A surface that mixes greasy side chains with charged ones poses an awkward chemical problem. A binder has to cover the hydrophobic parts while giving any charge it shields from water a new partner. This site, on a DUF6933 domain-containing protein from Denitrovibrio, set methionine, isoleucine, leucine and tryptophan among aspartates, lysine and arginine, mostly on helices. The binder was a nanobody, numbered here sequentially along its chain. Every structure, and every gain, loss or tie described below, was a computational estimate rather than a measurement.

Target sequence: MLHFNLTKQMYEKLIWAGTDMSADKIENCWHWHMKIITFGRMNCVLAVEEETRYAIVILDLKKAELKDFQKYFMIEMDNHLSTMFMYSDKIVLDKLRAFMTDLWDDISYSKPISRSVSAHMTQMEYEIDSFCHRKLGDYLPASNIELQTMCHYLNERLRSLGKKHDYHIPMDRFRNKVLELIGVEFDNVVQMDDFR

Starting nanobody: QVQLQESGGGSVQAGGSLKLSCAASGRTLRGYDIGWFRQAPGQDREFVATIKFDGSTEYADSVKGRFTISRDNAKNTGYLQMNSLKPEDTAVYYCAAGFEEFRGLLGDLYYWGQGTQVTVSS

Backbone model:
């Protein structure tokens, strides 16, 4: 079960689009935090996983697409997981596919986003602007490859979890969290961490 | 893994009606686009109708206005209501489930039922 934590602006955009936000939150949801970020006339969404700070950017959502926001989040999640696990064995890939199909349960929504996630989102917005300026000539990513490259840049940066000397790379933590969510044992994950 | 089982086929006179069902097991159909295809003897499998996860529908021109696709996610079942049947509707009808707009892990997932025979006599 997904739970979307929203900024005020994101919540208002979903209301305007007519998104069904009536589902009740259940226990042990997978928490994501959502913020509208604007590039010119385009409305994009910065989505951040609560525990790992893994970022997904969804480009240029119109009203009709915002009404079906879950679909467009799931399309981008599918792209991220496909890239992240593309060399995994068939058992892992089949579990990922099953996990993804099960995420179509009712999505619950609430306000506000976490303050600590909000602070990281502010850093990520600066990093997005810098990436677009330096690598894309002040344009947004125009292809899936460019979008994945930008998100990879965001997700390889060190993030503080609020404790002294407690820094993590969102990419690595998210990979481990996904393996945990699909029920893959960690016996090779510890050894794989040695190869980074 | 999704397993699909069609039912509701049979023989009917021209102008009659049939309702096909596509029951899923193993996984919920909730996130899938559901489609119906048909194959007459000696012909290629052809598209009939699709219903997306959001409820939007699309029909082949040959069945538009006569056939209605629907879904019941609570029963994990898709349906095809076929009215004003013609002899040229005679075929094996296949249910399919997949993800039309996905390009990653889900973009190559496609599940088929075993098919159900529909025969329309003049």
């Amino acid at each position: 079960m997904l739970h979307f934590n929203l900024t005020k602006q994101m919540y208002e955009k979903l209301i305007w689009a007519g998104t069904d936000m009536s589902a009740d939150k259940i226990e042990n949801c997978w928490h994501w935090h959502m913020k509208i970020i604007t590039f010119g006339r385009m409305n994009c969404v910065l989505a951040v996983e609560e525990e790992t700070r893994y970022a997904i950017v969804i480009l240029d959502l119109k009203k009709a697409e915002l009404k079906d926001f879950q679909k467009y989040f799931m399309i981008e999640m599918d792209n991220h997981l496909s890239t992240m696990f593309m060399y995994s064995d068939k058992i892992v890939l089949d579990k990922l596919r099953a996990f993804m199909t099960d995420l179509w349960d009712d999505i619950s929504y609430s306000k506000p986003i976490s303050r600590s996630v909000s602070a990281h989102m502010t850093q990520m917005e600066y990093e997005i602007d810098s990436f677009c300026h330096r690598k894309l000539g002040d344009y947004l990513p125009a292809s899936n490859i460019e979008l994945q490259t930008m998100c990879h840049y965001l997700n390889e940066r060190l993030r503080s979890l609020g404790k002294k000397h407690d820094y993590h790379i969102p990419m690595d933590r998210f990979r481990n969290k996904v393996l945990e969510l699909i029920g893959v044992e960690f016996d090779n994950v510890v050894q794989m961490d040695d190869f980074r | 893994q999704v397993q699909l089982q069609e039912s509701g086929g049979g023989s009917v006179q021209a102008g009659g009606s049939l309702k096909l069902s596509c029951a899923a097991s193993g996984r919920t159909l909730r996130g899938y686009d559901i489609g119906w295809f048909r194959q007459a003897p000696g012909q290629d499998r052809e598209f009939v109708a699709t219903i997306k996860f959001d409820g939007s529908t699309e029909y082949a021109d040959s069945v538009k206005g006569r056939f209605t696709i629907s879904r019941d996610n609570a029963k994990n079942t898709g349906y095809l209501q076929m009215n004003s049947l013609k002899p040229e509707d005679t075929a094996v009808y296949y249910c399919a489930a997949g993800f039309e707009e996905f390009r990653g892990l889900l973009g190559d997932l496609y599940y088929w039922g075993q098919g159900t025979q529909v025969t329309v006599s003049s």

In the starting model, the nanobody's CDR3 loop laid Phe102, Leu105 and Leu106 against the target's helices and offered backbone hydrogen bonds to target Asp78. Nearby, nanobody Glu101 paired with target Lys71, and CDR1's Arg30 with target Asp106. Each round tested a variant against the incumbent, the best design up to that point.

The first round tried p.Phe53Leu in CDR2, and the modelled interface deteriorated. The phenylalanine had rested against target Lys71 and Trp104, whereas the leucine variant could not be placed reliably. A flat ring may have covered the lysine's carbon chain and the tryptophan better than a smaller, branched group could. The starting design stayed.

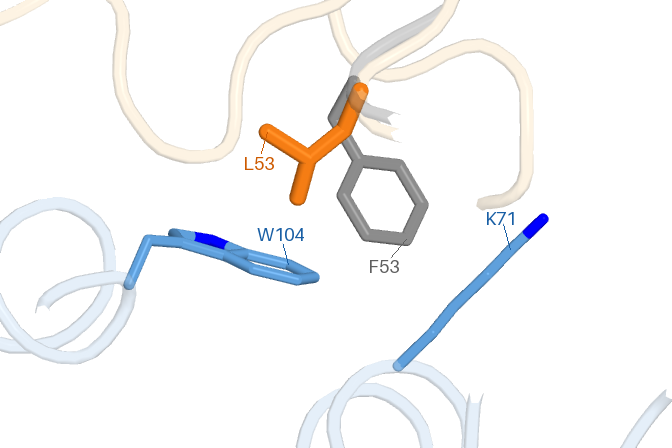
Mutation p.Phe53Leu laid onto the earlier pose near target Lys71 and Trp104, with the old side chain gray, the new one orange and target residues blue. In every panel, a dashed line is a polar contact in that particular model; a bond that most other predictions lack is treated as absent in the text.

With p.Leu109Tyr in CDR3, the modelled interface deteriorated sharply. Leu109 had made no consistent contact with the target, and the variant had no dependable pose, so contacts did not explain the loss. The mutation was dropped.

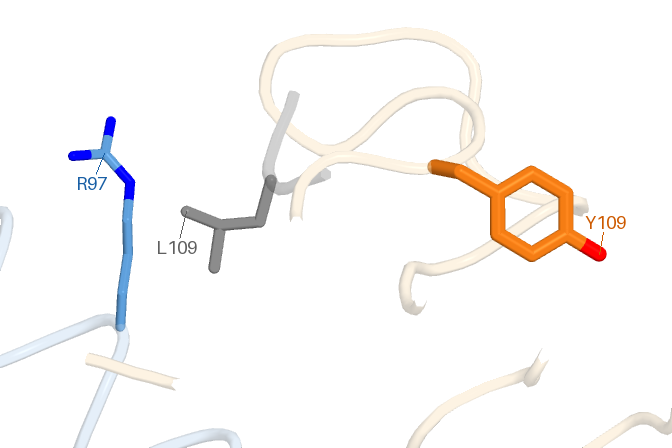
Mutation p.Leu109Tyr laid onto the earlier pose, with target Arg97.

Next came p.Gly31Asn in CDR1, which improved the modelled interface greatly. Glycine had only grazed target Trp104. Asparagine lay against that residue and hydrogen-bonded to its backbone and to target Asp105. A short amide can donate and accept hydrogen bonds without adding charge, which probably suited this acidic loop. Elsewhere, nanobody Arg27 settled against target Thr101 and Leu105 against target Arg97, while Leu106 lost its packing with target Asp78. This variant became the incumbent.

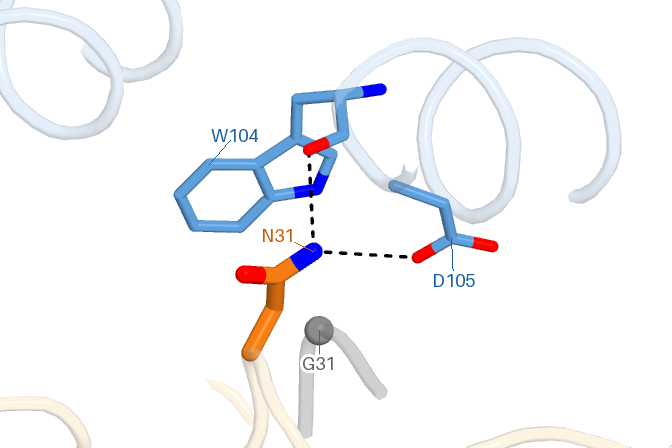
Mutation p.Gly31Asn with target Trp104 and Asp105.

Round four, p.Asp108Glu in CDR3, left the modelled interface essentially unchanged. Both acids formed a salt bridge with target Arg97, suggesting that the pairing could absorb an extra methylene. Nanobody Leu106 gained contact with target Thr101 to no evident benefit, and Asp108 was retained.

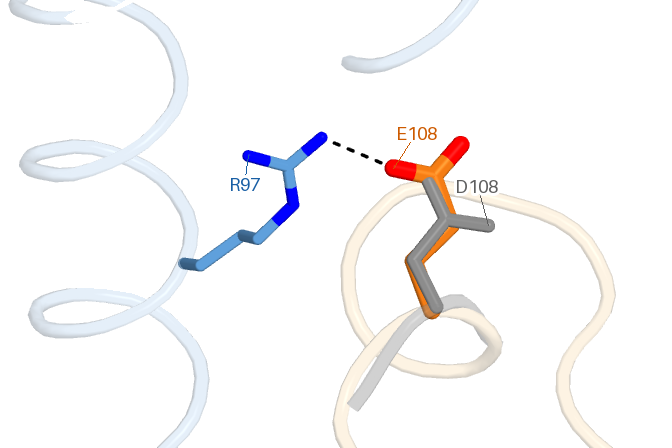
Mutation p.Asp108Glu with target Arg97.

After p.Gly98Phe, also in CDR3, the modelled interface held about level. Neither residue touched the target consistently, so the added ring had nothing there to cover. Nanobody Phe99 gained contact with target Thr101 and Phe102 with target Lys71, while Leu105 lost its packing against target Arg97. The incumbent stood.

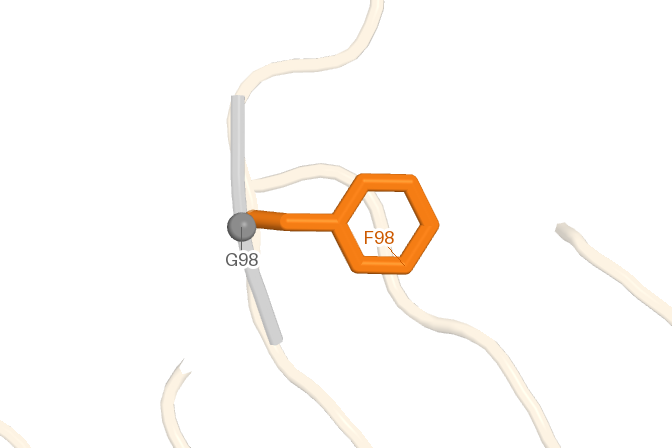
Mutation p.Gly98Phe, with no target residue close enough to be drawn.

Back in CDR1, p.Arg30Pro made the modelled interface deteriorate badly. In the incumbent, Arg30 hydrogen-bonded to the backbone of target Asp105, but the proline variant found no trustworthy placement. Proline carries no charge, donates no hydrogen bond and restricts the backbone, any of which could have hurt beside an acidic loop. It was not kept.

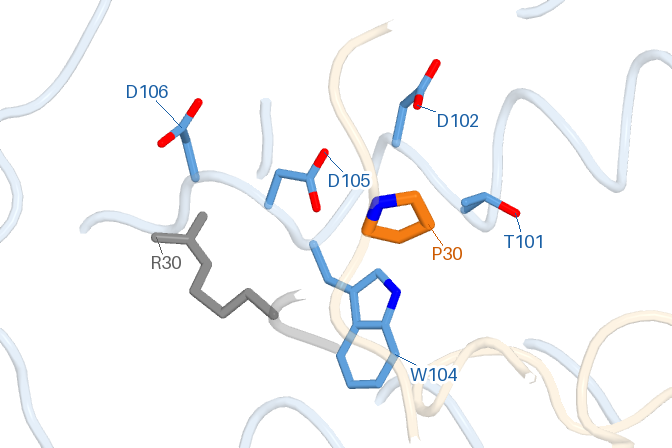
Mutation p.Arg30Pro laid onto the earlier pose, with target Thr101, Asp102, Trp104, Asp105 and Asp106.

Round seven combined p.Tyr32Phe in CDR1 with p.Phe99Arg in CDR3, and the modelled interface deteriorated steeply. Tyr32 had leaned on target Thr101 and Phe99 on target Trp104, and the variant's position was too uncertain to show new contacts. One mutation removed a hydroxyl, while the other replaced an aromatic ring with a flexible, charged chain. This round could not separate their effects, and both were set aside.

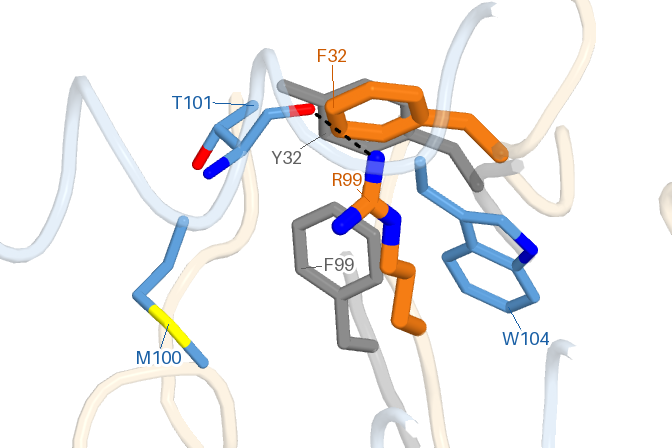
Mutations p.Tyr32Phe and p.Phe99Arg with target Met100, Thr101 and Trp104.

A large deterioration of the modelled interface followed p.Phe99Tyr with p.Phe102Leu, both in CDR3. Phe99 had touched target Trp104, and Phe102 had nestled among target Met74, Ile75, Asp78 and Trp104. No reliable arrangement emerged for the variant. The added hydroxyl may have been hard to accommodate, or leucine may have underfilled the patch. Neither went forward.

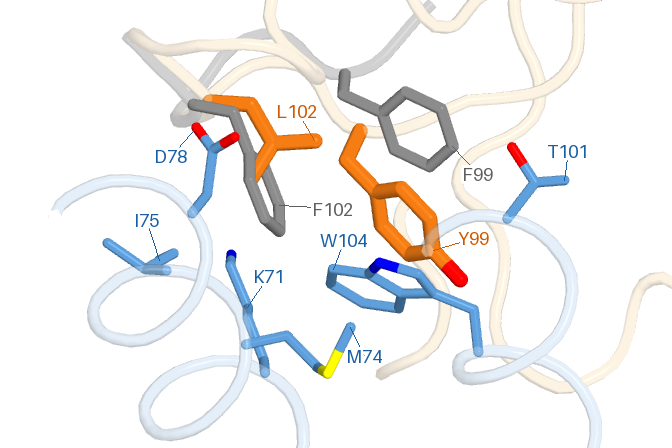
Mutations p.Phe99Tyr and p.Phe102Leu with target Lys71, Met74, Ile75, Asp78, Thr101 and Trp104.

When p.Asn31Ala in CDR1 was paired with p.Asp108Pro in CDR3, the modelled interface deteriorated severely. Alanine could not reproduce the amide's hydrogen bonds to target Trp104 and Asp105, and proline could not form the salt bridge to target Arg97. Either loss might have explained why the variant could not be placed with confidence. The incumbent remained.

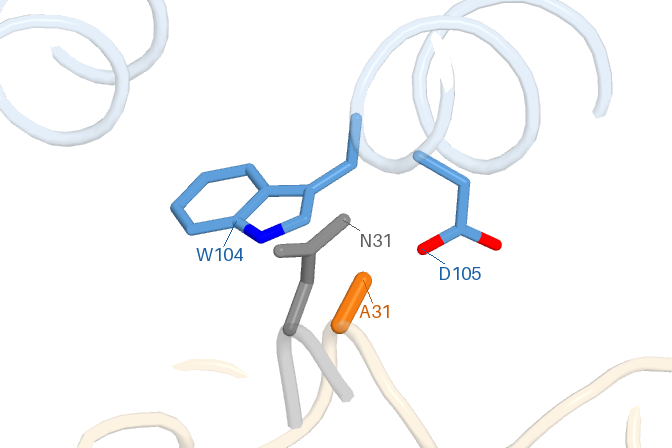
Mutation p.Asn31Ala with target Trp104 and Asp105.

Round ten brought p.Asp54Asn in CDR2 and p.Leu106Thr in CDR3, and the modelled interface deteriorated markedly. Asparagine replaced a like-charge encounter with target Asp68 by a hydrogen bond. Threonine kept the backbone bond to target Asp78 and added a further hydrogen bond there, but gave up leucine's contact with target Met100. Target Arg97 also lost its packing with nanobody Leu105 and its salt bridge with Asp108. The new polar bonds apparently failed to repay these losses, and the pair was discarded.

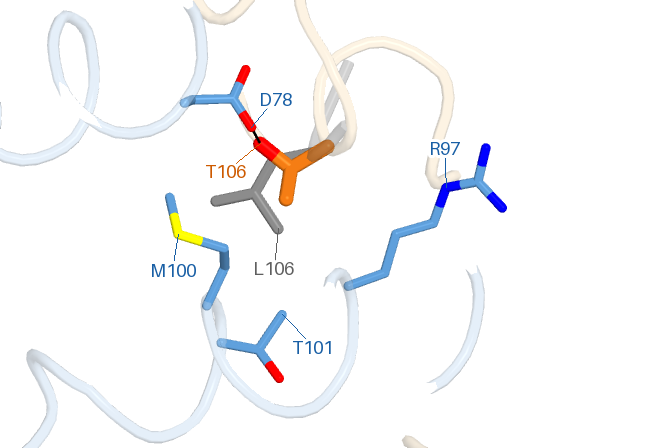
Mutation p.Leu106Thr with target Asp78, Arg97, Met100 and Thr101.

The CDR3 pair p.Gly104Arg and p.Leu109Ile caused a major deterioration in the modelled interface. The nanobody's Gly104 had made a backbone hydrogen bond to target Asp78. Arginine instead lay against target Ser82 and made a backbone bond to target Arg97. Isoleucine preserved the contact with Arg97 that Leu109 had in this incumbent, and nanobody Asp54 no longer sat close to target Asp68. Losing the Asp78 bond was a plausible cause, though untested alone. Neither mutation was adopted.

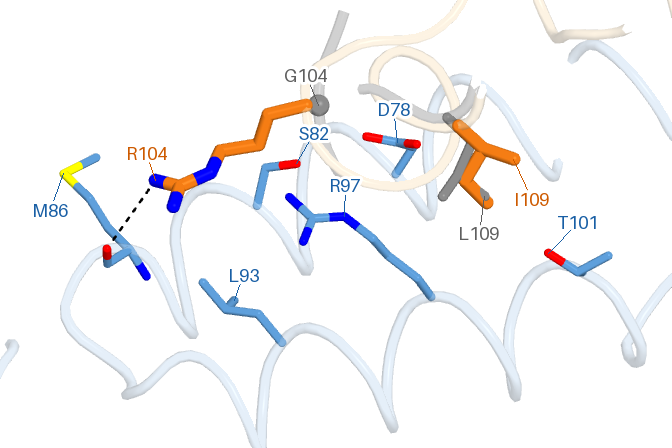
Mutations p.Gly104Arg and p.Leu109Ile with target Asp78, Ser82, Met86, Leu93, Arg97 and Thr101.

Round twelve joined p.Arg30Lys to p.Tyr32Phe in CDR1, and the modelled interface improved. Lysine kept the hydrogen bond to the backbone of target Asp105, lay against that residue and formed a salt bridge with target Asp106. Phenylalanine met target Thr101 as tyrosine had. Nanobody Arg27 gained a hydrogen bond to the Thr101 backbone, and Leu106 regained its packing with target Asp78. Lysine's slimmer tip may have fitted the acidic loop well, but the credit belonged to the pair, which gave the new incumbent. That Phe32 was tolerated here also cast suspicion on Arg99 in round seven.

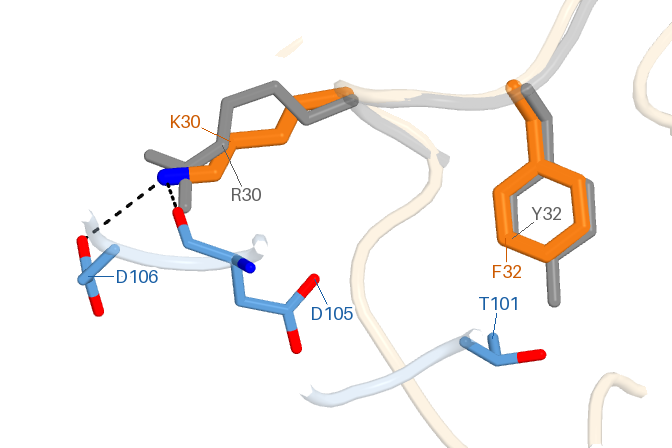
Mutations p.Arg30Lys and p.Tyr32Phe with target Thr101, Asp105 and Asp106.

With p.Arg27Asn in CDR1 and p.Phe102Leu in CDR3, the modelled interface deteriorated heavily. Arg27 had engaged target Thr101 and formed salt bridges with target Asp102 and Asp105, whereas asparagine offered only hydrogen bonds to those acids. Leucine kept phenylalanine's contacts except for target Met74. Among other shifts, nanobody Thr28 replaced Lys30 in packing against Asp105, and Leu106 replaced Leu105 against target Arg97. Lost charge and lost reach could both have mattered, and the incumbent was kept.

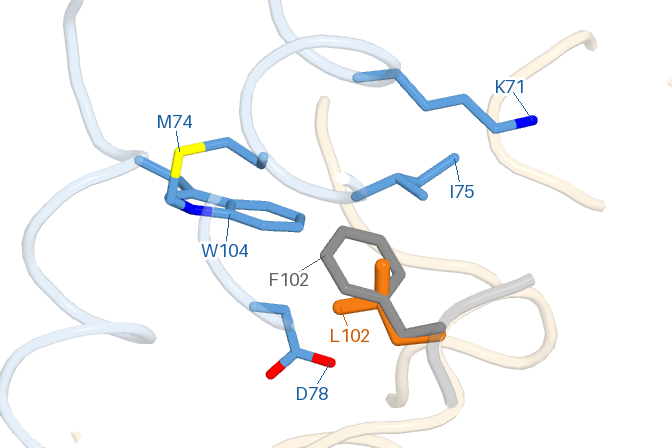
Mutation p.Phe102Leu with target Lys71, Met74, Ile75, Asp78 and Trp104.

Two histidines, p.Asp54His in CDR2 and p.Phe102His in CDR3, led to a pronounced deterioration of the modelled interface. The first removed the negative charge near target Asp68, and the second put a smaller, polar ring where phenylalanine had met target Met74, Ile75 and Trp104. That ring probably suited the greasy patch poorly, but without a credible pose the blame stayed unassigned. Both were rejected.

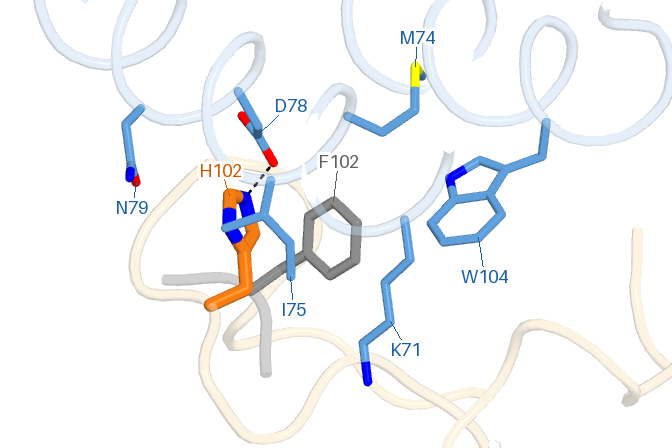
Mutation p.Phe102His with target Lys71, Met74, Ile75, Asp78, Asn79 and Trp104.

Round fifteen placed p.Phe99Ile and p.Leu106Ile in CDR3, and the modelled interface deteriorated substantially. Phe99 had contacted target Trp104, and Leu106 target Asp78 and Met100, while the variant's placement was unresolved. Isoleucine is hydrophobic too, but branches next to the backbone, so shape may have been the obstacle at either position. The incumbent was unchanged.

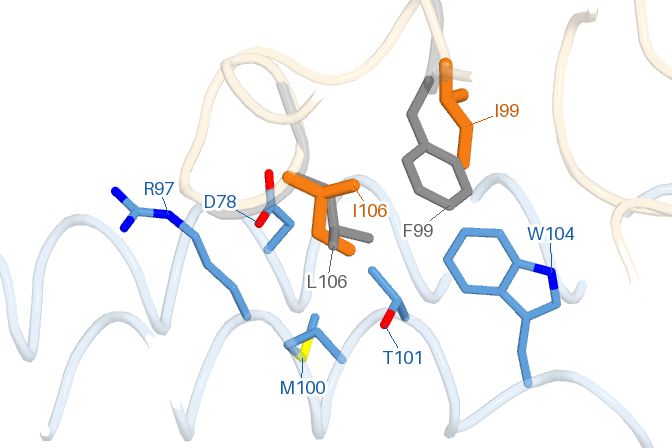
Mutations p.Phe99Ile and p.Leu106Ile with target Asp78, Arg97, Met100, Thr101 and Trp104.

The best design overall was that of round twelve, carrying p.Arg30Lys, p.Gly31Asn and p.Tyr32Phe. Its modelled interface was greatly improved over the start, although the prediction carried only moderate confidence.

Final nanobody: QVQLQESGGGSVQAGGSLKLSCAASGRTLKNFDIGWFRQAPGQDREFVATIKFDGSTEYADSVKGRFTISRDNAKNTGYLQMNSLKPEDTAVYYCAAGFEEFRGLLGDLYYWGQGTQVTVSS

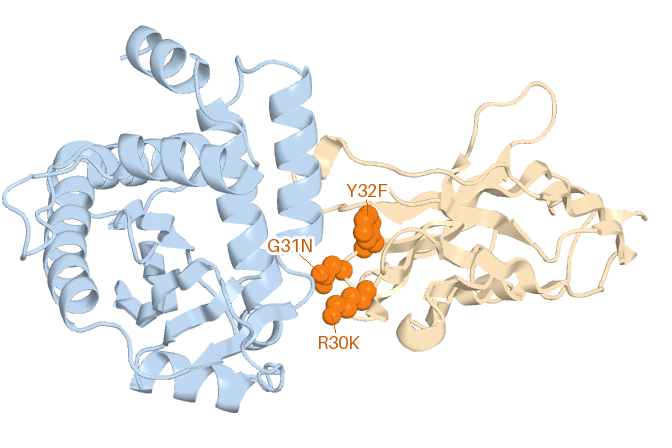
The whole final complex, with the target pale blue, the nanobody pale orange and side chains that differ from the start as orange spheres.

For this target, the predictions favored a CDR1 with positive side chains at 27 and 30, facing target Asp102, Asp105 and Asp106. Above all they favored asparagine at 31, bonded to the backbone of target Trp104, with a ring at 32 against target Thr101.

Elsewhere, they favored keeping phenylalanine at nanobody positions 53, 99 and 102, across target Lys71, Met74, Ile75 and Trp104. The best model also retained Gly104, Leu105 and Leu106, whose backbones bonded to target Asp78 while the leucines covered the neighboring hydrophobic surface. Glu101 paired with target Lys71, and either acid at 108 served target Arg97.

The predictions argued against leucine at 53, proline at 30 and tyrosine at 109, each tested alone. Replacing Phe99, Phe102, Gly104 or Leu106 also looked risky, though that evidence came only from paired mutations. New hydrogen bonds were most promising when the existing hydrophobic contacts and salt bridges were largely left in place.